# Side-chain replacements in a nanobody against an Alcaligenaceae protein

The target is a virulence factor domain-containing protein from Alcaligenaceae, or possibly one domain of it.

Target sequence: MMYTITLQDPPSDTPERARSDAEHRFQRTLERALGGPENVIAAYRAWQTAEETSEAEMSDEDMAMAKKWFAAASRARNDGLRDLGETEAWFEVRLAK

Starting nanobody (VHH): EVQLVESGGGLVQPGGSLRLSCAASRFFVGYARLYWVRQAPGKGLEWVSEISADDNSTKYPDSVKGRFTISRDNAKNTLYLQMNSLRPEDTAVYYCAARAWDIESDSDSPTLYRGQGTLVTVSS

In silico complex, binder last:
């Protein structure tokens, strides 16, 4: 299974190369923190489940995975945006079919 | 520590509009499920609006549907509630809330954080 990273709302004059570089930095940091693309997908799904269910209904393992995604994504956002200056941009994560 | 600070409350006439803001710190709003809740005088907390973290889908109870709009500005790390066609029964203290992890905590469970609230009074 694959996933995509899309930079949303970049500064209006952002070169396509700068957008691609930011997306790659975000993805690389995320994958390094979580241990590869399949682990990124697993952690993202656990995080989505945590957003949809009460914490009383989640396993300890799923809760820990959700936290790992939250922490990794927060760090990855900082790394991805580092060369764009102050900006409203953000990274959208989408799972592919 | 995670902080949420509401602003924008005040006195408004029936039929009027207000926009509430909620500035977040120490977590990114784009990765948290966000809520507005309110507490009318002498009443319990009432859920008013919700926006999901992953697809920005929104939910509202029938009491405010069509009149209130929740939104998120990821760049400013801020949550908003646009309130239109206000009625006296909308008078309440409005709180923003977020379900987020304290990354520095040993706990793997998320915490529901709530701000101090901002008072909205709808009166002639």
């Amino acid at each position: 299974m694959m996933y995509t990273i899309t930079l949303q709302d970049p500064p209006s004059d952002t070169p396509e190369r700068a957008r691609s570089d930011a997306e790659h930095r975000f993805q690389r940091t995320l994958e390094r923190a979580l241990g590869g693309p399949e682990n990124v997908i697993a952690a993202y799904r656990a995080w989505q489940t945590a957003e949809e269910t009460s914490e009383a209904e989640m396993s300890d393992e799923d809760m820990a995975m959700a936290k790992k995604w939250f922490a990794a994504a927060s760090r990855a956002r900082n790394d991805g945006l580092r060369d764009l200056g102050e900006t409203e941009a953000w990274f959208e994560v989408r799972l592919a079919k | 520590e995670v902080q949420l600070v509401e602003s924008g409350g005040g006195l408004v006439q029936p039929g009027g509009s207000l926009r509430l803001s909620c500035a977040a710190s120490r977590f990114f709003v784009g990765y948290a499920r966000l809520y507005w809740v309110r507490q009318a005088p002498g009443k319990g907390l009432e859920w008013v609006s919700e926006i999901s973290a992953d697809d920005n889908s929104t939910k509202y109870p029938d009491s405010v549907k069509g009149r209130f709009t929740i939104s998120r500005d990821n760049a400013k790390n801020t949550l908003y509630l646009q309130m239109n066609s206000l009625r006296p029964e909308d008078t309440a203290v409005y709180y923003c809330a977020a379900r987020a992890w304290d990354i520095e905590s040993d706990s793997d469970s998320p915490t529901l954080y709530r701000g101090q609230g901002t008072l909205v009074t709808v009166s002639s």

The site is mostly helical. Target Trp47, Met63, Trp69 and Phe70 supply a hydrophobic surface, accompanied by acidic Glu51, Glu52 and Glu55, basic Lys67 and Arg77, and Trp90 on a strand.

Every structure and every effect on binding here comes from computation, not experiment. Each candidate is compared with the parent sequence, meaning the best design so far. Replacements are always in the binder, and numbering is sequential along each chain rather than following an antibody scheme.

## p.Asp54Ser

Asp54, in CDR2, rests against target Trp47. For p.Asp54Ser, the model expects binding to rise. Serine only grazes target Trp47, Glu51 and Glu52, so the benefit probably comes from removing a negative charge near two glutamates while staying small. The replacement is carried forward.

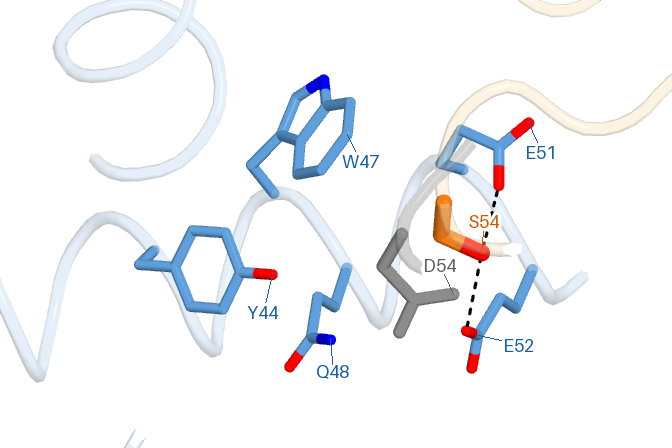
p.Asp54Ser beside target Trp47, Glu51 and Glu52, with the old side chain gray, the new one orange and target residues blue. Only one of the repeated predictions is pictured each time, with dashes for its possible hydrogen bonds; only those that persist from model to model count as bonds in the text.

## p.Tyr31Phe

Tyr31, in CDR1, lies against target Trp47, Trp69, Phe70, Ala73 and Ser74, with a backbone hydrogen bond to Trp47. It seems that p.Tyr31Phe, placed in the parent sequence, is highly favorable to predicted binding.

Phenylalanine keeps that bond and the packing on Trp69, Phe70 and Ala73, while binder Lys76 gains a salt bridge to target Glu88. This hydrophobic patch likely prefers a ring without a hydroxyl, which is costly to bury. Phe31 joins the parent sequence.

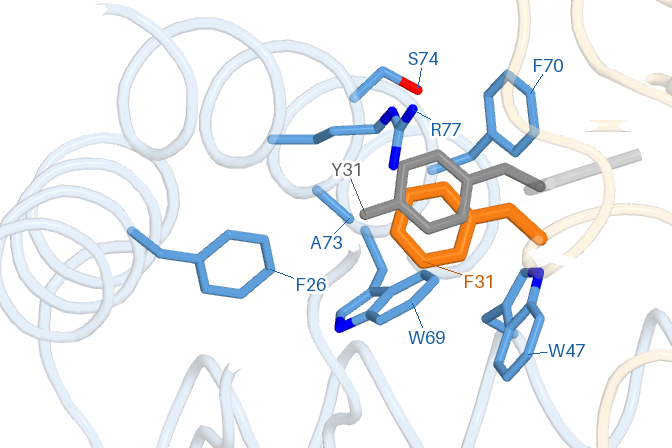
p.Tyr31Phe among target Trp47, Trp69, Phe70 and Ala73.

## p.Ala32Val

Ala32, in CDR1, just brushes target Glu51. Following p.Ala32Val, predicted affinity is roughly maintained. Valine reaches target Phe70, and binder Phe31 and Trp101 add contacts with target Arg77 and Met63, respectively. Why the extra packing brings no clear gain isn't evident. Alanine stays.

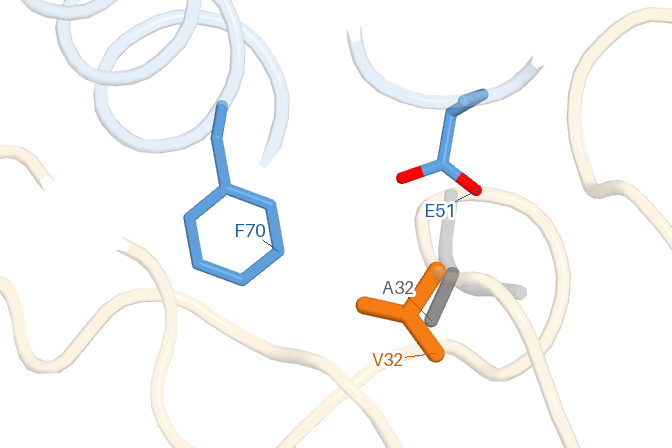
p.Ala32Val with target Glu51 and Phe70.

## p.Phe28Thr/p.Ser54Pro/p.Asp108Asn

Phe28, in CDR1, leans on target Arg77 and Trp90. Ser54, as modelled in the current parent sequence, touches target Gln48 and hydrogen-bonds to Glu51 and Glu52. Asp108, in CDR3, meets target Met63 and Ala64. If I had to sum up this candidate's prediction, it'd be much worse.

The binder shifts: Thr28 meets target Ser74 and Arg77, Pro54 meets Trp47, and Asn108 keeps the same partners. Binder Phe31 also loses its backbone hydrogen bond. Losing either the ring or serine's hydrogen bonds could be responsible, and none of the three is kept.

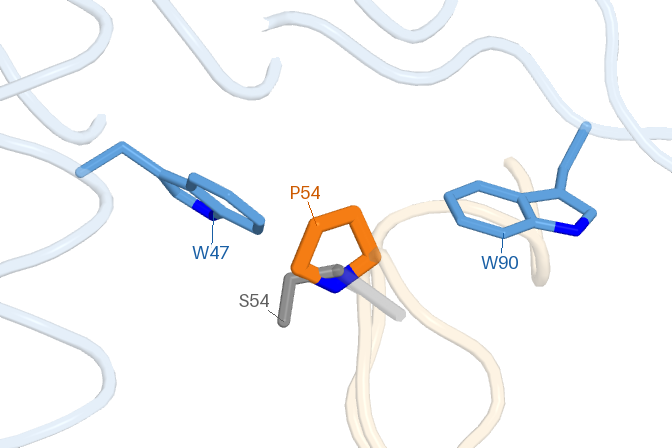
p.Ser54Pro with target Trp47 and Trp90, the old binder superposed on the new pose.

## p.Arg33Leu/p.Ala100Val/p.Asp108Asn

Arg33, in CDR1, touches and hydrogen-bonds to target Glu51. In CDR3, Ala100 contacts target Phe70, and Asp108 contacts Met63 and Ala64. What this combination does, basically, is boost predicted binding.

Leu33 hardly reaches Glu51, Val100 and Asn108 keep their predecessors' partners, and binder Phe31 picks up target Arg77. Valine may fill the space against Phe70 better, and asparagine may ease repulsion near target Asp60, but no single replacement can take the credit. All three are carried forward.

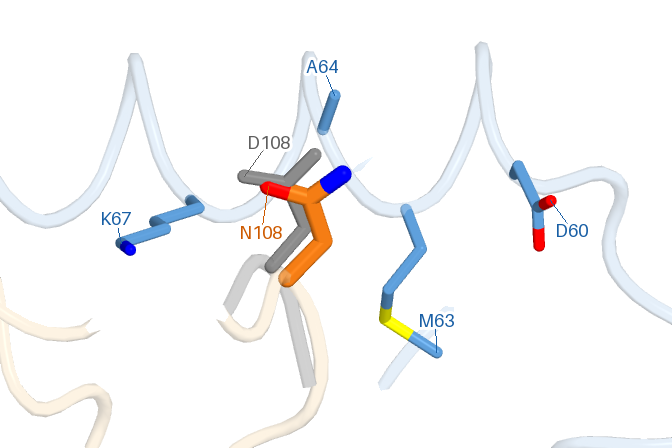
p.Asp108Asn near target Asp60, Met63, Ala64 and Lys67.

## p.Ser54Thr

Ser54 now sits against target Trp47 and Gln48, its backbone hydrogen-bonded to Glu51. For p.Ser54Thr, the model expects binding to fall. Threonine adds contact with target Tyr44 and a hydrogen bond to Gln48, but binder positions 52, 53 and 54 lose their bonds to Glu51, although Leu33 gains one. The extra methyl probably nudges CDR2 out of place. Serine stays.

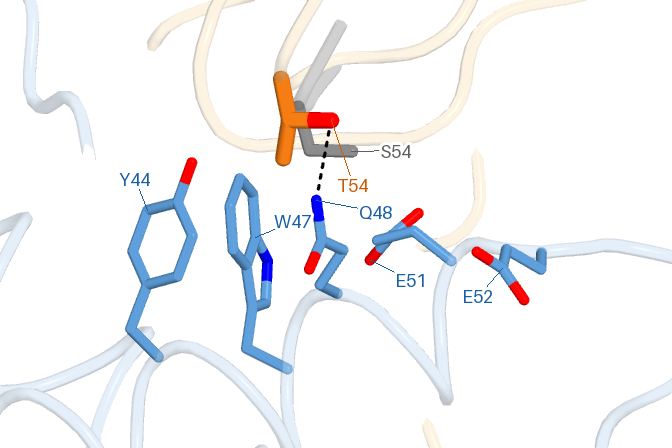
p.Ser54Thr beside target Tyr44, Trp47, Gln48 and Glu51.

## p.Phe31Ile/p.Ala53Arg/p.Asn108Gly

Phe31 covers the patch around target Phe70, and Asn108 touches target Met63 and Ala64. Ala53, in CDR2, rests on target Trp47 with a backbone hydrogen bond to Glu51. In the model, this trio seems very unfavorable to binding. No reliable binding arrangement emerges, so there are no new contacts to interpret. A lost ring, crowding at 53 or a floppier CDR3 could each contribute. The parent sequence stands.

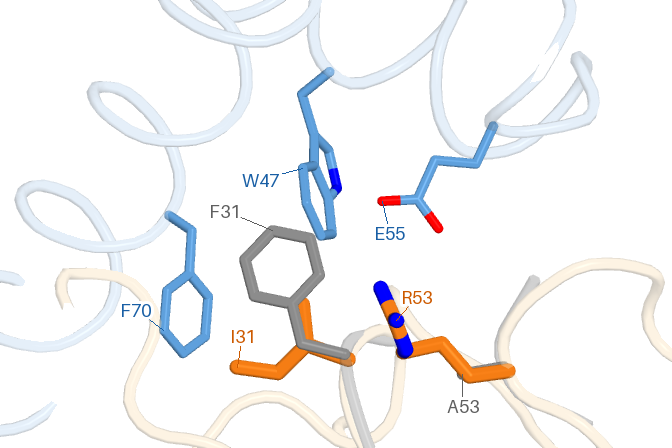
p.Phe31Ile/p.Ala53Arg with target Trp47, Glu55 and Phe70, the old binder overlaid on the new pose.

## p.Ser52Arg

Ser52, in CDR2, hydrogen-bonds to target Glu51. With the parent sequence as reference, computed affinity after p.Ser52Arg is about unchanged. Arginine lies along target Glu51 and Glu52 and forms a salt bridge with the latter. That looks like an even trade for the lost hydrogen bond, and it isn't adopted.

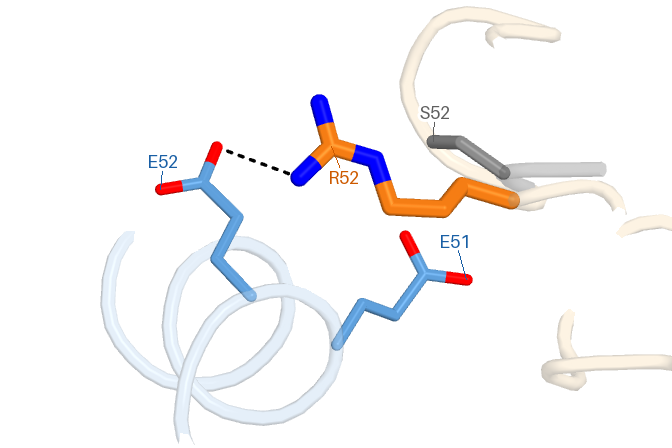
p.Ser52Arg with target Glu51 and Glu52.

## p.Phe28Val

Phe28 spans target Arg77 and Trp90. My short summary of the prediction for p.Phe28Val is far worse. Valine finds no stable partner, and binder Phe31 loses both its contact with target Trp69 and its bond to Trp47. A short, branched side chain probably cannot reach as the ring does, unsettling CDR1. Phenylalanine stays.

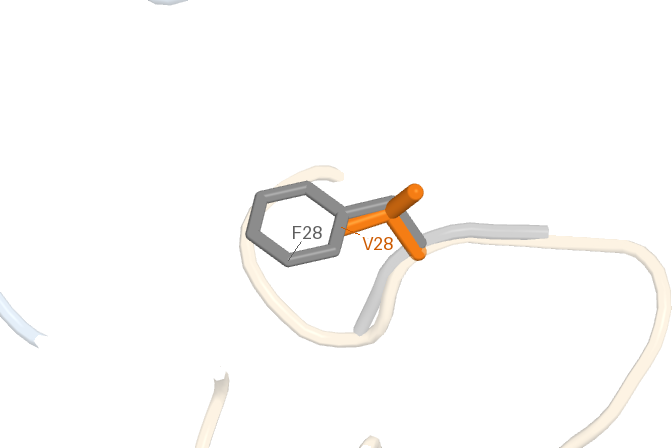
p.Phe28Val, with the old binder superposed on the new pose and no target residue near enough to draw.

## p.Ser52Asp/p.Asp102Glu/p.Ile103Leu

Ser52 bonds to target Glu51. In CDR3, Asp102 makes a backbone hydrogen bond to target Lys67, and Ile103 lies on target Phe70 and Ala71. What these replacements do, basically, is sharply reduce predicted binding. The model cannot place the binder with confidence. An aspartate next to Glu51 could be repelled, though the CDR3 changes may matter too. None is kept.

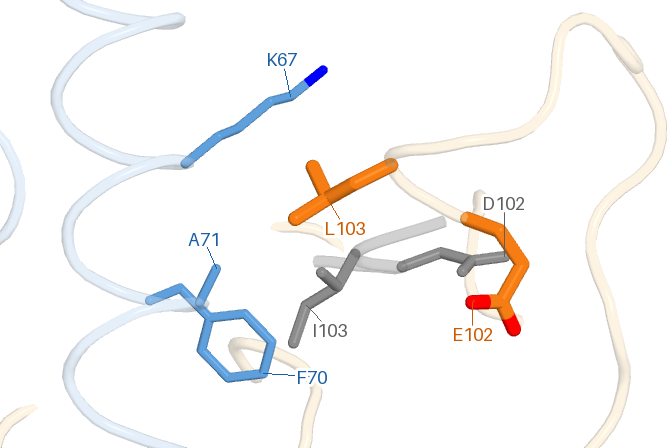
p.Asp102Glu/p.Ile103Leu near target Lys67, Phe70 and Ala71.

## p.Phe28Met

Methionine takes the place of the CDR1 ring that contacts target Arg77 and Trp90. So here's the deal with p.Phe28Met: it is predicted to bind far worse. The complex is too uncertain to read, but hydrophobicity alone appears insufficient here. A flat aromatic face may be what those partners need, and Phe28 remains.

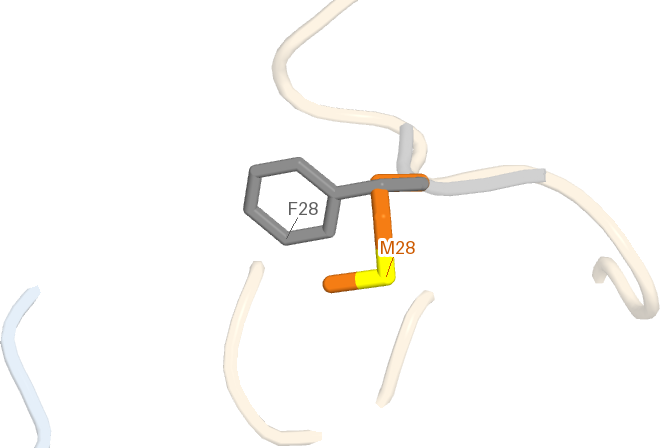
p.Phe28Met, with the old binder overlaid on the new pose and no target residue within drawing range.

## p.Trp101Tyr

Trp101, in CDR3, nestles among target Trp47, Ala50, Met63, Ala66, Lys67 and Phe70. For p.Trp101Tyr, the model expects binding to fall steeply. It offers no dependable pose. Tyrosine is smaller and carries a hydroxyl, so it plausibly fills this largely nonpolar pocket poorly. Tryptophan stays.

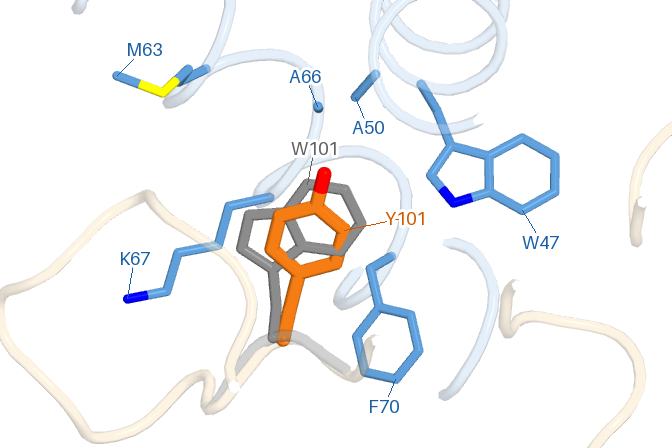
p.Trp101Tyr among target Trp47, Met63, Lys67 and Phe70.

## p.Phe28Arg

This replacement puts a positive charge where Phe28 meets target Arg77 and Trp90. It seems that p.Phe28Arg is strongly unfavorable to modelled binding, and the binder's placement becomes uncertain. Arginine can stack on tryptophan, but it probably substitutes poorly for the phenyl ring and may repel Arg77. It is set aside.

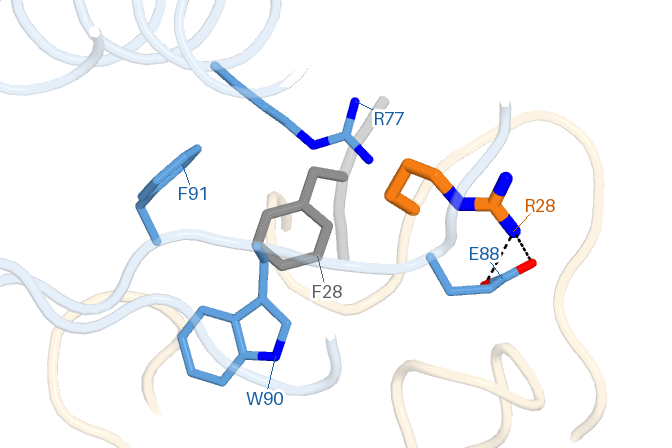
p.Phe28Arg near target Arg77, Glu88 and Trp90.

## p.Ser54Met

Ser54 fits beside target Trp47 and Gln48 while its backbone bonds to Glu51. Following p.Ser54Met, predicted affinity decreases greatly. There is no trustworthy structure to explain it, though a long side chain may keep CDR2 from approaching the helix closely. Serine is retained.

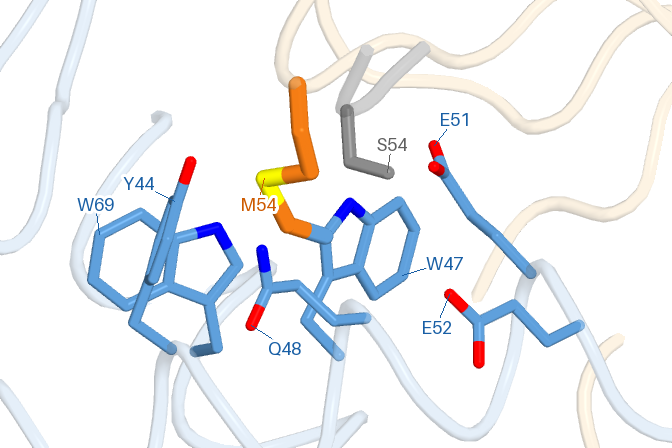
p.Ser54Met with target Tyr44, Trp47, Gln48 and Glu51.

## p.Phe28Thr/p.Asn108Asp/p.Ser109Tyr

Phe28 contacts target Arg77 and Trp90, Asn108 contacts target Met63 and Ala64, and Ser109, in CDR3, hydrogen-bonds to target Glu55. Summed up briefly, the prediction is much worse, with no settled pose. Losing Phe28 could be enough, judging by its single replacements, but the restored charge at 108 and the bulk at 109 aren't tested separately. The candidate is dropped.

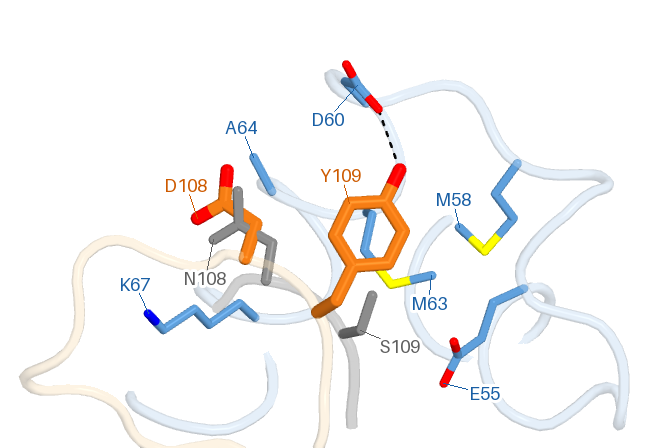
p.Asn108Asp/p.Ser109Tyr near target Glu55, Asp60, Met63 and Ala64.

## p.Ser54Phe

Here a ring replaces the CDR2 serine next to target Trp47, Gln48 and Glu51. What p.Ser54Phe does, basically, is cut expected binding by a lot. Phenylalanine contacts target Tyr44 and Gln48, but the Trp47 contact and the backbone bond to Glu51 disappear. Bulk again seems to cost the loop its close fit, so Ser54 stays.

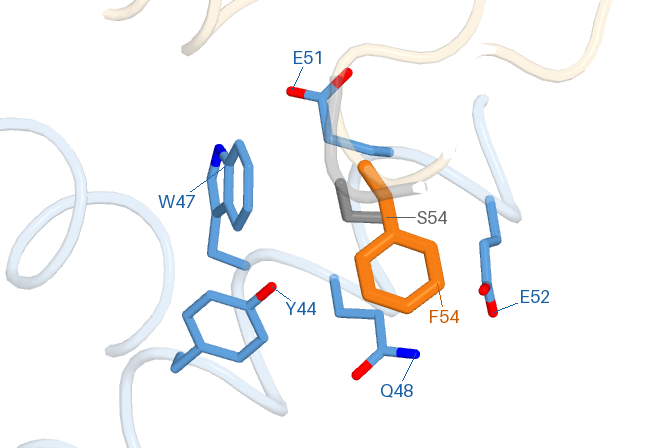
p.Ser54Phe beside target Tyr44, Trp47, Gln48 and Glu51.

## p.Phe31Met

Phe31 touches target Trp69, Phe70, Ala73, Ser74 and Arg77, and bonds through its backbone to Trp47. Here's the deal with p.Phe31Met: in the model, it binds far worse. Methionine keeps only Phe70 and Ala73. Binder Phe28 also loses target Trp90, and binder Ser54 loses Gln48 and Glu51. The rigid ring likely helps seat both CDR1 and CDR2, and it is retained.

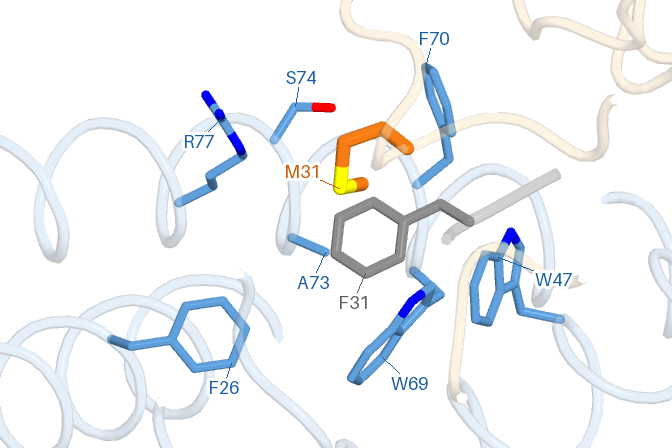
p.Phe31Met among target Trp47, Trp69, Phe70 and Ala73.

## p.Ala53Arg

Ala53 sits on target Trp47, with its backbone bonded to Glu51. For p.Ala53Arg alone, the model expects binding to drop sharply, and it finds no convincing pose. Despite the nearby target glutamates, arginine is probably too large. This replacement could also account for the earlier triple that includes it, leaving the effects of its two companions unknown. Alanine stays.

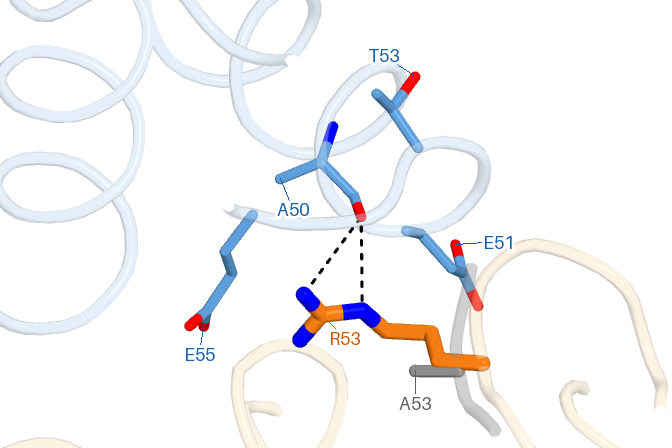
p.Ala53Arg with target Ala50, Glu51, Thr53 and Glu55, the old binder superposed on the new pose.

## p.Val100Thr/p.Ile103Val/p.Asn108His

In CDR3, Val100 touches target Phe70, Ile103 touches Phe70 and Ala71, and Asn108 touches Met63 and Ala64. This set seems highly unfavorable to predicted binding. The pose is unresolved, so contacts can't assign blame. Added polarity at 100 and a shorter side chain at 103 may weaken the cover over Phe70, or histidine may fit poorly. None is carried forward.

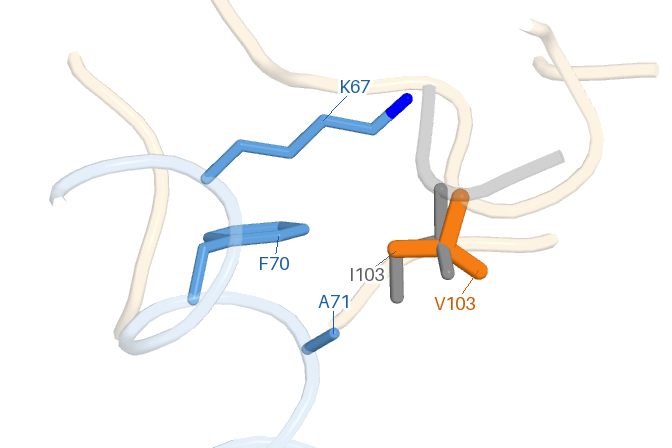
p.Ile103Val near target Lys67, Phe70 and Ala71.

## The resulting design and what the target wants

The best candidate overall carries p.Tyr31Phe/p.Arg33Leu/p.Asp54Ser/p.Ala100Val/p.Asp108Asn. It is predicted to bind far better than the starting nanobody, with a confidently modelled interface.

Final sequence: EVQLVESGGGLVQPGGSLRLSCAASRFFVGFALLYWVRQAPGKGLEWVSEISASDNSTKYPDSVKGRFTISRDNAKNTLYLQMNSLRPEDTAVYYCAARVWDIESDSNSPTLYRGQGTLVTVSS

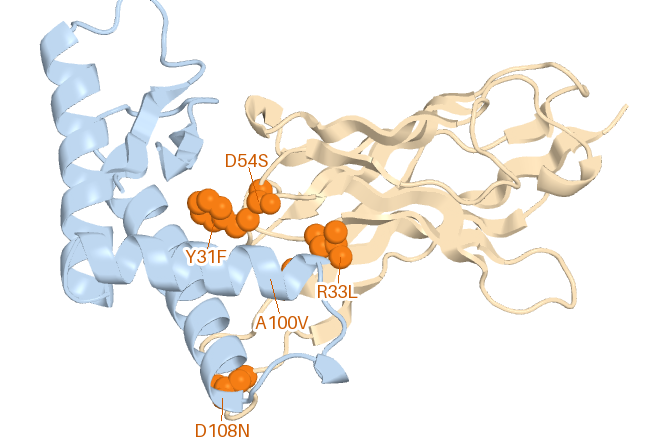
The whole final complex, with the target pale blue, the binder pale orange and side chains that differ from the start as orange spheres.

The predictions favor three aromatic anchors on the binder: Phe28 against target Arg77 and Trp90, Phe31 on the patch around target Trp69 and Phe70, and Trp101 between target Trp47, Met63 and Phe70. Binder Val100 and Ile103 add aliphatic packing on Phe70, though neither is tested alone.

In CDR2, they favor small, uncharged Ala53 and Ser54, whose backbones bond to target Glu51. The modelled interface also includes CDR3 backbone bonds to target Lys67 and a salt bridge from framework Lys76 to target Glu88. Binder Leu33, Val100 and Asn108 are supported only as a group, while valine at 32 and arginine at 52 are tolerated without clear gain.

What the predictions argue against is a nonaromatic residue at binder position 28, tyrosine or methionine at 31, tyrosine at 101, arginine at 53, and negative charge or extra bulk at 54.